Substitutions in a minibinder designed against YbeY

The target is the endoribonuclease YbeY from Planctomycetota.

Target sequence: MVTVSTAQDALRVNRRRLGDLVRFVARCEGAELAAVDLAVVDESAMAELNRRYLGHSGTTDVISFDLSDASQRGIAAQVVVCGDVAARQGPLHGLTPAEELMLYVVHGLLHLMGYDDQSVRGASRMRARQDEILAAFVAKPRTQGGRGAGKAVKKSPASTGKRKGRHADA

Starting binder sequence: NDFEKMVREIKKALKELKKEFEKGDSKGIQKKIPEVMELIEEFKKSGDSEESSELLKIFTVQLDILRIMAAKQNQ

Computed backbone of the complex, before any changes:
């Protein structure tokens, strides 16, 4: 089950398309989804969450929380992405705000699926994969949705998802 | 057993709150938030294991996100 909510006005949110993206990422990675909630928030809400849960001042692009437990199959997660950050950063990267927001969603999900963004090699691999997935998604006809396959995932909340290491090639 | 029952109740209540939020039902949202808060507080009082501490963090995060989003709608 995938749910999408938004409480921001920096960009127009296509909830169905974002839900399709979440399912597409899971399909690409062979992961099962139990329950994924995607929240698109404004900068002040993200800054509050970033401060409260990560101990950092200011806003960020994405926070992922791993909500999986041993009693369920598949990924259970809360992903939070900032509309204001996407609207500001997308054009600097040669992307629309919507495309930039989708990158944040893919990044947050890959982290939950076990990609390592702490090492240089891991971050480079993760960045390459997220770019590949987004390119494939935006090239698809917009009439189809996907369904995930089951895998057990980590139970701990994820506390990062910042799109660091994106070089200035856009 | 009390631990598993409380966990199921909180998960159900959070799912229902998310449903009210998707519908845009501001009255339903505002009524449901205190109910979920109370369940989480009871859970906090009842356990101090590593598992209960981890679940408490998860439930608190989910509720906080919904509370923050709901506050923006009602201003």

Every structure here is a computed model, and every binding outcome is a prediction drawn from those models, not a measurement.

The first mutant carries p.Asn1Ser, at a loop residue of the binder with no lasting target contact. With this substitution, the binder is predicted to bind about as tightly as the starting design, which remains the baseline, our best design so far. Serine makes no lasting contact either.

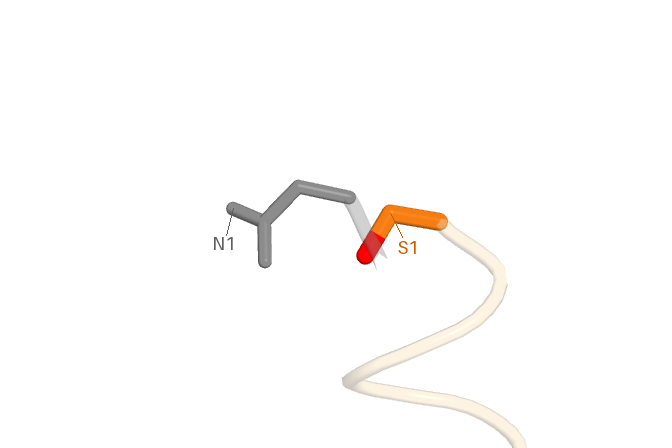
The site of p.Asn1Ser, with no target residue near enough to draw; close-ups show old side chains in gray, new ones in orange and target residues in blue. Throughout, dashed lines are the polar contacts of just the one model drawn; the text counts only contacts that most of the models share.

Next, p.Lys11Tyr and p.Lys18Arg in the binder's first helix join p.Val61Met and p.Asp64Ile in its third. Lys11 has no stable contact, Lys18 rests on target Asp37, and Val61 on target Tyr53 and Phe65. Asp64 forms a salt bridge with target Arg52 and a hydrogen bond with Tyr53. Together, the substitutions barely alter predicted binding and are not kept. The binder docks differently, with Met61 against target Ala45, Glu48 and Leu49, Ile64 against target Ala39, Leu49 and Gln78, and neither Tyr11 nor Arg18 engaged. New nonpolar packing may offset the lost polar bonds.

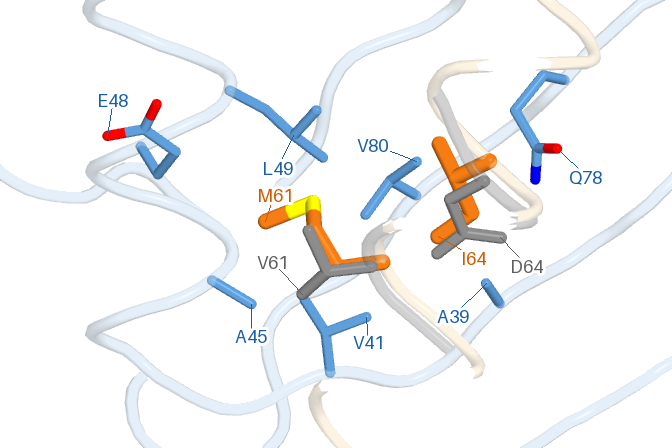
p.Asp64Ile and p.Val61Met near target Ala39, Ala45, Glu48, Leu49 and Gln78, with the old binder laid onto the new pose.

On its own, p.Val61Gly removes the side chain lying against target Tyr53 and Phe65. Judged against the baseline, it confers greatly diminished predicted binding, and the model finds no reliable placement for the binder. Glycine gives up packing and tends to loosen helices, which this version of the binder may be unable to afford.

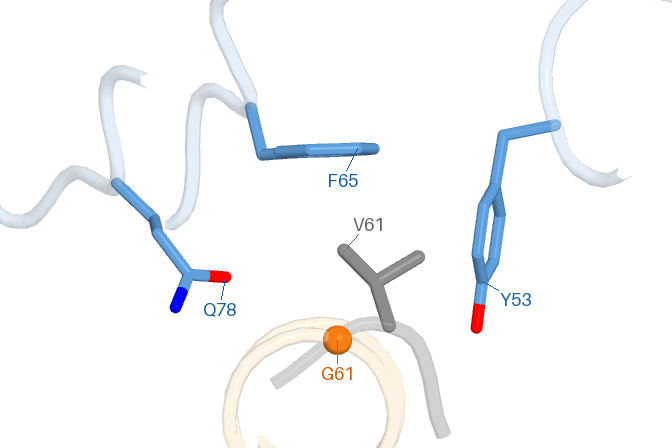
p.Val61Gly beside target Tyr53, Phe65 and Gln78.

Another mutant combines p.Glu22Thr, p.Glu54Leu, p.Ile58Trp and p.Ile65Ser. Binder Glu22 grazes target Thr3, Val4 and Arg15, while Glu54 has no regular partner. In the third helix, Ile58 meets target Leu67, and Ile65 sits against target Leu49, Phe65 and Gln78. Carrying all four, the binder is expected to bind far worse than the baseline. No trustworthy pose emerges. Crowding by tryptophan and lost packing at serine are both plausible, but the blame cannot be divided.

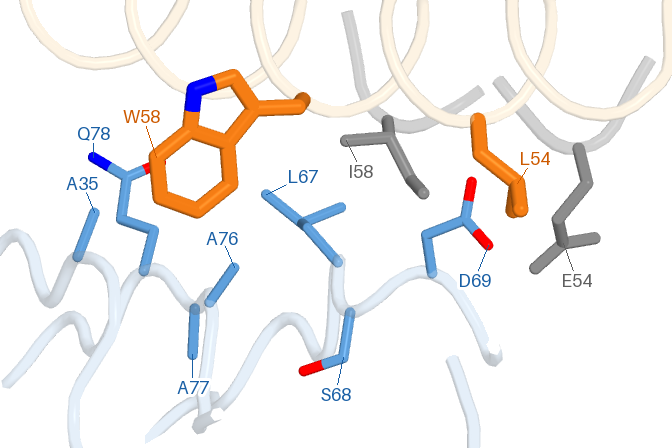
p.Ile58Trp and p.Glu54Leu near target Leu67, Ser68, Asp69 and Gln78.

The substitution p.Gln62His changes a third-helix residue that leans on target Leu67. With it, the modeled binder appears to bind about as tightly, so the baseline stands. Histidine keeps the same contact, suggesting that either polar side chain can serve.

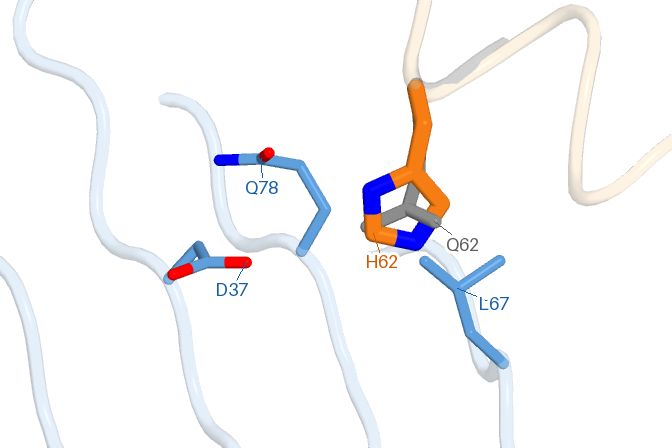
p.Gln62His beside target Asp37, Leu67 and Gln78.

A helical turn away, p.Ile58Ala shortens another binder side chain that touches target Leu67. In this binder, it boosts predicted binding and becomes the baseline. Alanine still reaches Leu67, so the contacts alone do not explain the gain. It favors helices, and its small size may let the binder settle more easily against this target loop.

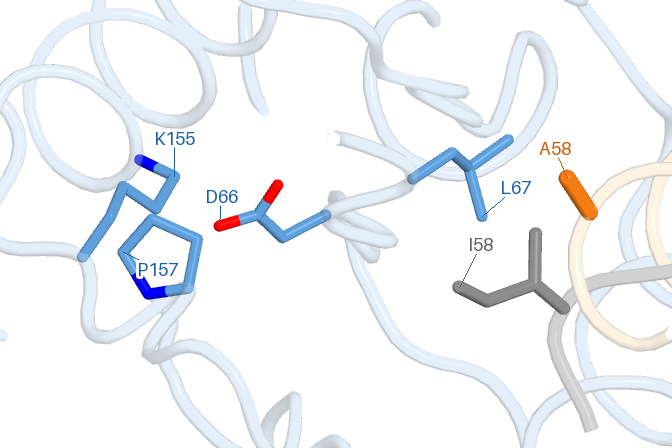
p.Ile58Ala with target Asp66, Leu67, Lys155 and Pro157.

Near the end of the third helix, p.Lys72Leu replaces a lysine lying against target Asp42. Relative to the baseline, it confers diminished binding in the prediction. Leucine touches target Ala7 instead, and binder Ile68 loses its contact with target Glu48. A modest nonpolar contact probably does not repay the loss of a positive charge near an aspartate.

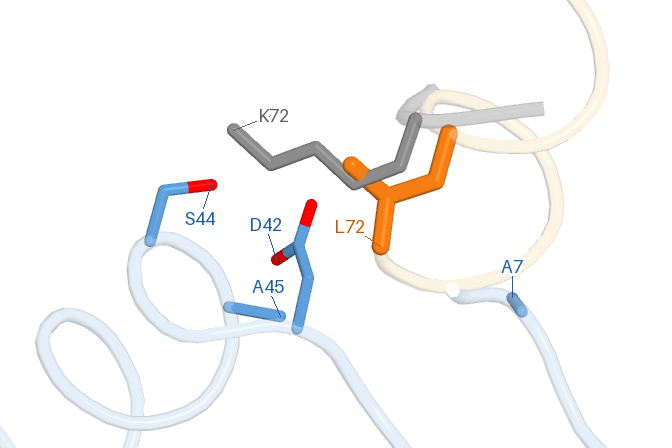
p.Lys72Leu among target Ala7, Asp42, Ser44 and Ala45.

The same lysine beside target Asp42 is replaced in p.Lys72Tyr. Carrying tyrosine, the binder is predicted to bind better than the baseline, and the substitution is kept. The ring lies against target Ala7 and Gln8, although binder Met69 no longer touches target Val41. A broad, flat side chain seems to cover this patch better than leucine does.

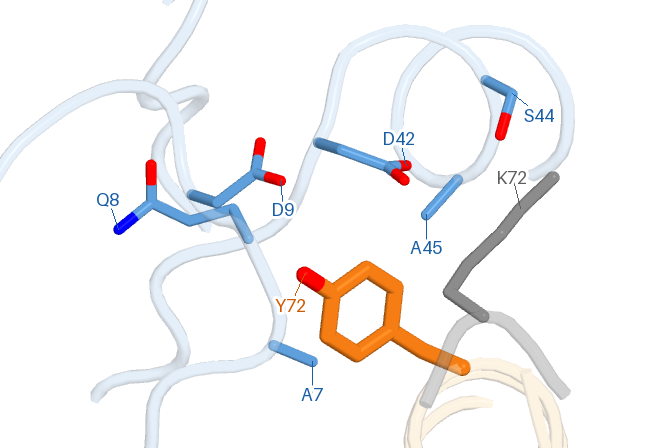
p.Lys72Tyr with target Ala7, Gln8, Asp9 and Asp42.

In p.Ile65Thr, the residue changed sits midway along the binder's third helix, against target Leu49, Phe65 and Gln78. With threonine, the binder appears to bind less tightly in the model. The new side chain only brushes target Ala39, Leu49, Gln78 and Val80. Shorter and more polar, it likely fills this largely hydrophobic site poorly.

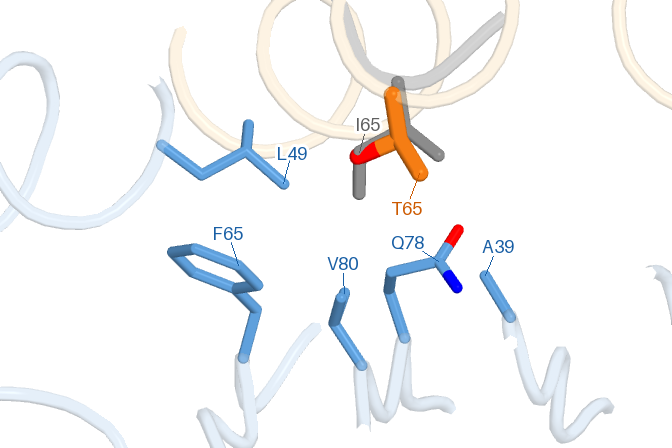
p.Ile65Thr facing target Ala39, Leu49, Phe65, Gln78 and Val80.

The next mutant has p.Lys18Glu, p.Glu22Asp, p.Ala58Leu and p.Tyr72Phe. In the baseline, binder Lys18 forms a salt bridge with target Asp37, Glu22 and Ala58 lightly touch target Thr3 and Leu67 respectively, and Tyr72 covers target Ala7 and Gln8. This combination sharply reduces predicted binding. Glu18 now puts a negative charge near Asp37, Asp22 skims target Thr3 and Ser5, Leu58 presses on target Asp66 and Leu67, and Phe72 keeps the ring's contacts. Charge repulsion and renewed bulk at position 58 are reasonable suspects, though neither is isolated.

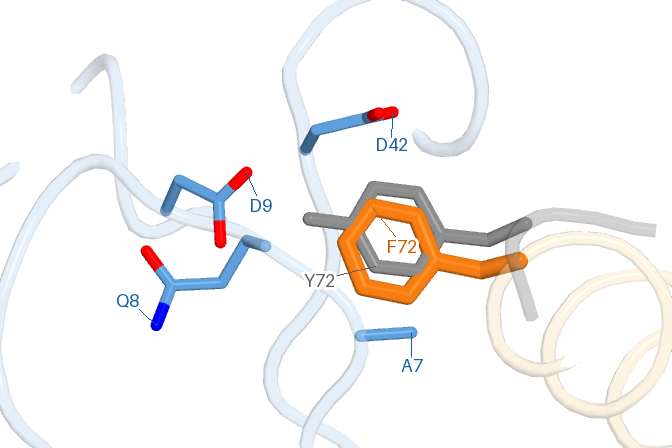
p.Tyr72Phe, one of this mutant's substitutions, near target Ala7, Gln8, Asp9 and Asp42.

With p.Met69Val, the binder trades a long third-helix side chain that spans target Ser5, Thr6, Ala7 and Ala39. Judged against the baseline, the substitution confers much improved predicted binding and is carried forward. Valine touches only Ser5, which binder Phe21 no longer contacts, while binder Tyr72 gains packing and a hydrogen bond with target Asp9. The compact side chain may let the helix end sit better on the target's strand, despite having fewer partners itself.

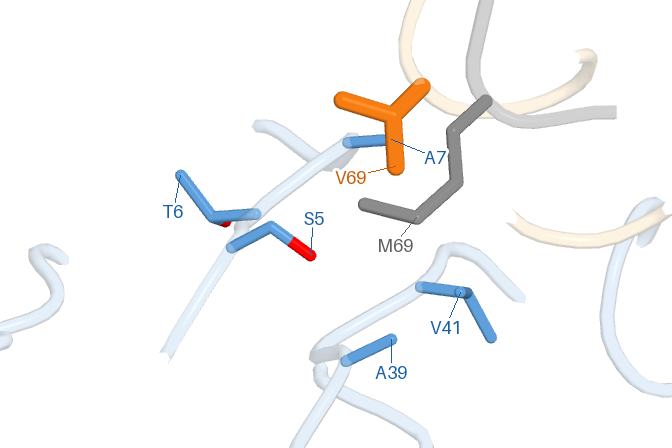
p.Met69Val beside target Ser5, Thr6, Ala7, Ala39 and Val41.

The substitution p.Thr60Ser removes a methyl group from a third-helix residue that just grazes target Tyr53. Carrying it, the binder is expected to bind like the baseline, which stays unchanged. Serine rests on Tyr53 and makes a backbone hydrogen bond to it, and binder Asp64 also settles against that ring. These added contacts evidently bring little net benefit.

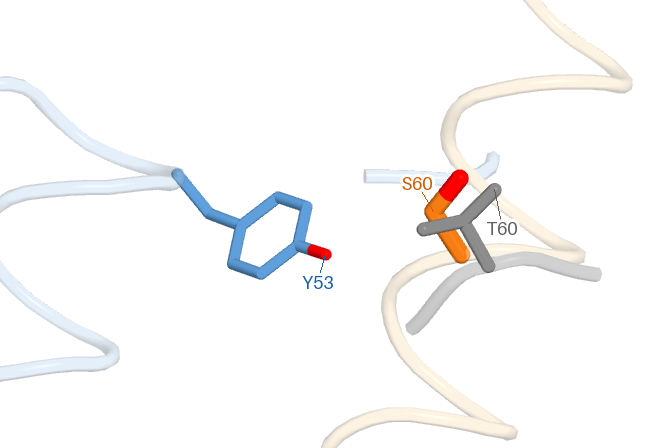
p.Thr60Ser next to target Tyr53.

Now p.Tyr72Phe is tried alone. Binder Tyr72 lies on target Ala7, Gln8 and Asp9, with hydrogen bonds to Asp9 and the Gln8 backbone. With phenylalanine, the binder appears to bind about as tightly in the model, and tyrosine is retained. Both hydrogen bonds vanish while the packing on Ala7 and Gln8 survives, so the ring seems to matter more than its hydroxyl.

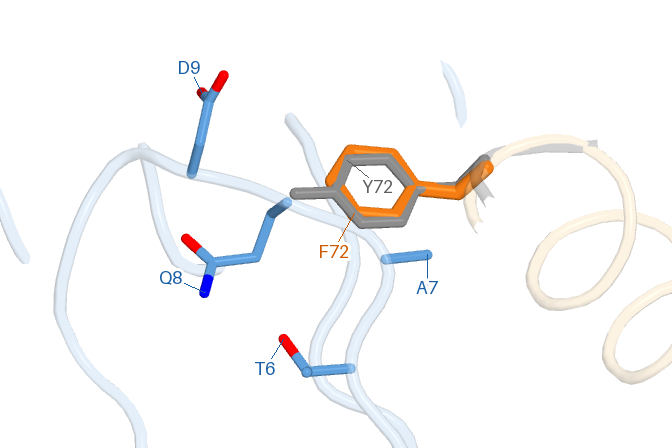
p.Tyr72Phe with target Thr6, Ala7, Gln8 and Asp9.

In p.Tyr72Glu, an acidic side chain replaces the ring that covers target Ala7, Gln8 and Asp9. In this binder, it greatly reduces predicted binding. Glutamate keeps only the Ala7 contact and sits near the like charge of target Asp42. Binder Val69 gains a contact with Ala7, but Val61 loses its backbone hydrogen bond to target Tyr53. Losing the ring and adding repulsion probably both hurt.

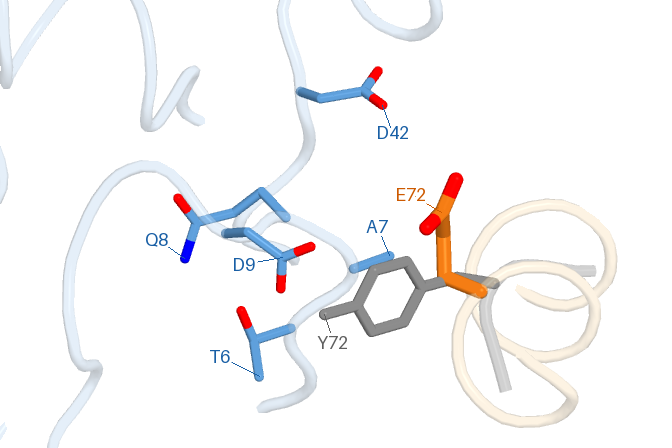
p.Tyr72Glu near target Ala7, Gln8, Asp9 and Asp42.

The substitution p.Ile65Asp changes the binder isoleucine now nestled against target Leu49, Gln78 and Val80. Compared with the baseline, it confers far weaker predicted binding, with no dependable pose. Burying a charge among nonpolar side chains is costly, which would fit the milder loss seen with threonine.

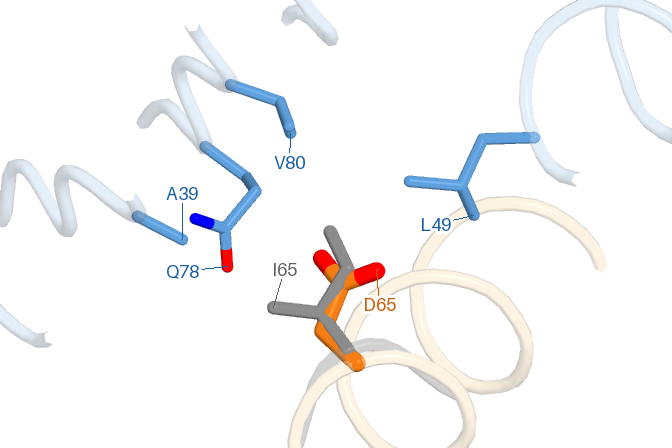
p.Ile65Asp laid onto the earlier design's pose, near target Ala39, Leu49, Gln78 and Val80.

Back at position 72, p.Tyr72Pro replaces the tyrosine that meets target Ala7, Gln8 and Asp9. Carrying proline, the binder is predicted to bind far worse than the baseline. Proline holds no lasting contact. Elsewhere, binder Phe21 returns to target Ser5, and binder Arg67 comes near the like charge of target Arg52. Besides removing the aromatic ring, proline may distort the end of the helix.

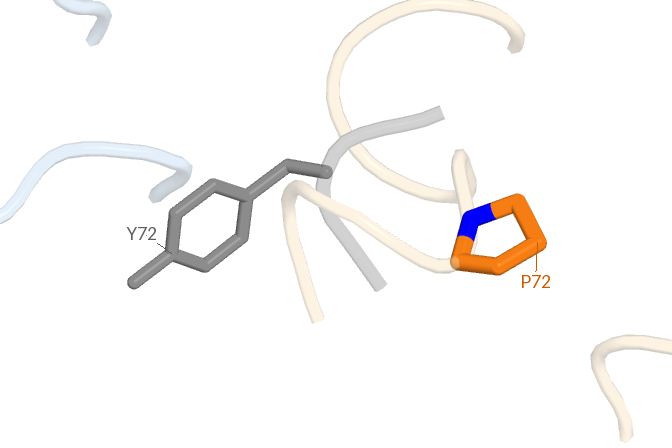
p.Tyr72Pro with the old binder laid onto the new pose and no target residue near enough to draw.

The substitution p.Val69Ala trims the binder side chain resting on target Ser5. With it, the modeled binder appears to bind much less tightly. Alanine only just reaches target Ala7. Taken with the methionine result, this suggests a narrow size preference, with valine filling a space that alanine leaves empty and methionine crowds.

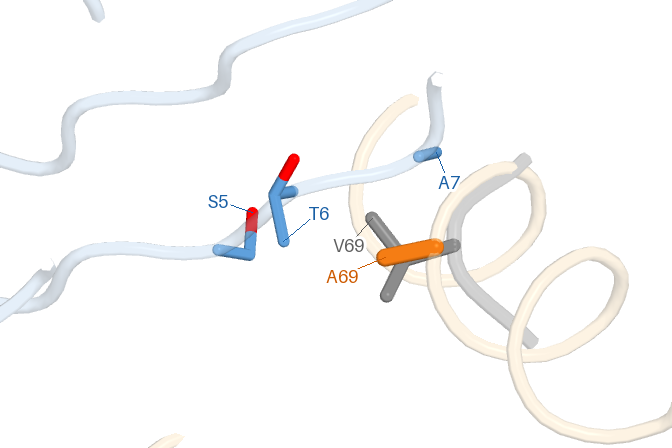
p.Val69Ala beside target Ser5, Thr6 and Ala7.

Another mutant brings together p.Lys12Ser, p.Glu54Arg, p.Val61Gly and p.Gln62His. Binder Lys12 and Glu54 have no stable target partners. Val61 touches target Tyr53 and Phe65, with a backbone hydrogen bond to Tyr53, and Gln62 touches target Leu67. In this binder, the set boosts predicted binding and becomes the baseline.

Ser12 stays out of contact, but Arg54 forms a salt bridge with target Asp66 and hydrogen bonds to the backbone of Asp66 and Ser68. Gly61 keeps only the backbone bond. His62 packs against target Asp37, Leu67 and Gln78, hydrogen bonding to Gln78. Binder Lys11 gains hydrogen bonds to target Gln72 and the Leu67 backbone, and binder Leu55 also reaches Leu67. In the starting design, p.Val61Gly alone was very damaging and p.Gln62His neutral, so context matters. A fuller hold on this target loop may compensate for the missing valine, but no single substitution can claim the gain.

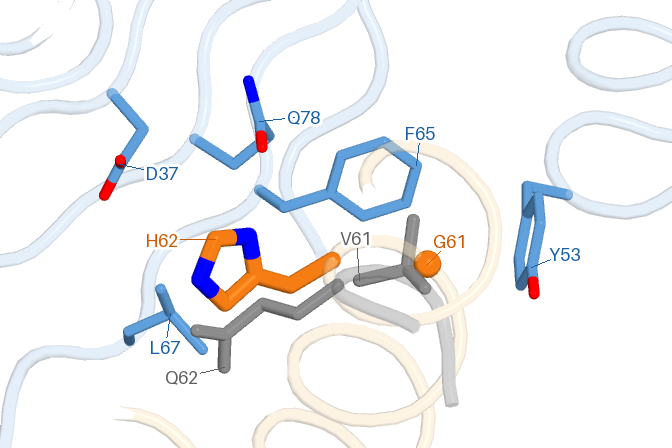
p.Gln62His and p.Val61Gly with target Asp37, Tyr53, Phe65, Leu67 and Gln78.

This mutant is the best design overall, predicted to bind far better than the starting binder and modeled with a confident interface. It carries p.Lys12Ser, p.Glu54Arg, p.Ile58Ala, p.Val61Gly, p.Gln62His, p.Met69Val and p.Lys72Tyr.

Final binder sequence: NDFEKMVREIKSALKELKKEFEKGDSKGIQKKIPEVMELIEEFKKSGDSEESSRLLKAFTGHLDILRIVAAYQNQ

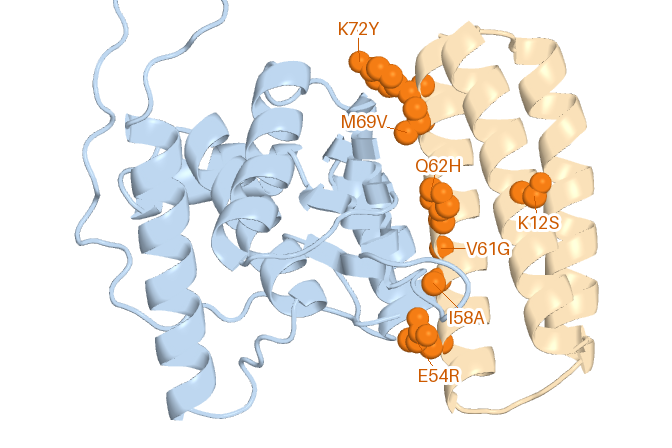
The whole final complex, with the target in pale blue, the binder in pale orange and side chains that differ from the start as orange spheres.

For this target, the predictions favor an interface carried mainly by the binder's third helix. Position 65 wants a hydrophobic side chain like isoleucine against target Leu49, Phe65, Gln78 and Val80, with binder Ile68 alongside on target Ala45 and Leu49. Position 69 does best with valine against target Ser5. Position 72 wants an aromatic ring, tyrosine or phenylalanine, over target Ala7 and Gln8. At position 58, small alanine suits the surface around target Leu67.

Around that core, the best model pairs opposite charges: binder Lys11, Lys18 and Arg54 with target Asp69, Asp37 and Asp66 respectively, and binder Asp64 with target Arg52. Binder His62 adds a hydrogen bond to target Gln78. The separate worth of these polar contacts is less certain.

The predictions argue against polar or charged residues at binder position 65, methionine or alanine at 69, and leucine, glutamate or proline at 72. An acid at 18 and bulk at 58 deserve caution, though they were introduced only in combinations. Glycine at 61 fares well only with the substitutions that accompany it in the best design, and should not be assumed to transfer alone.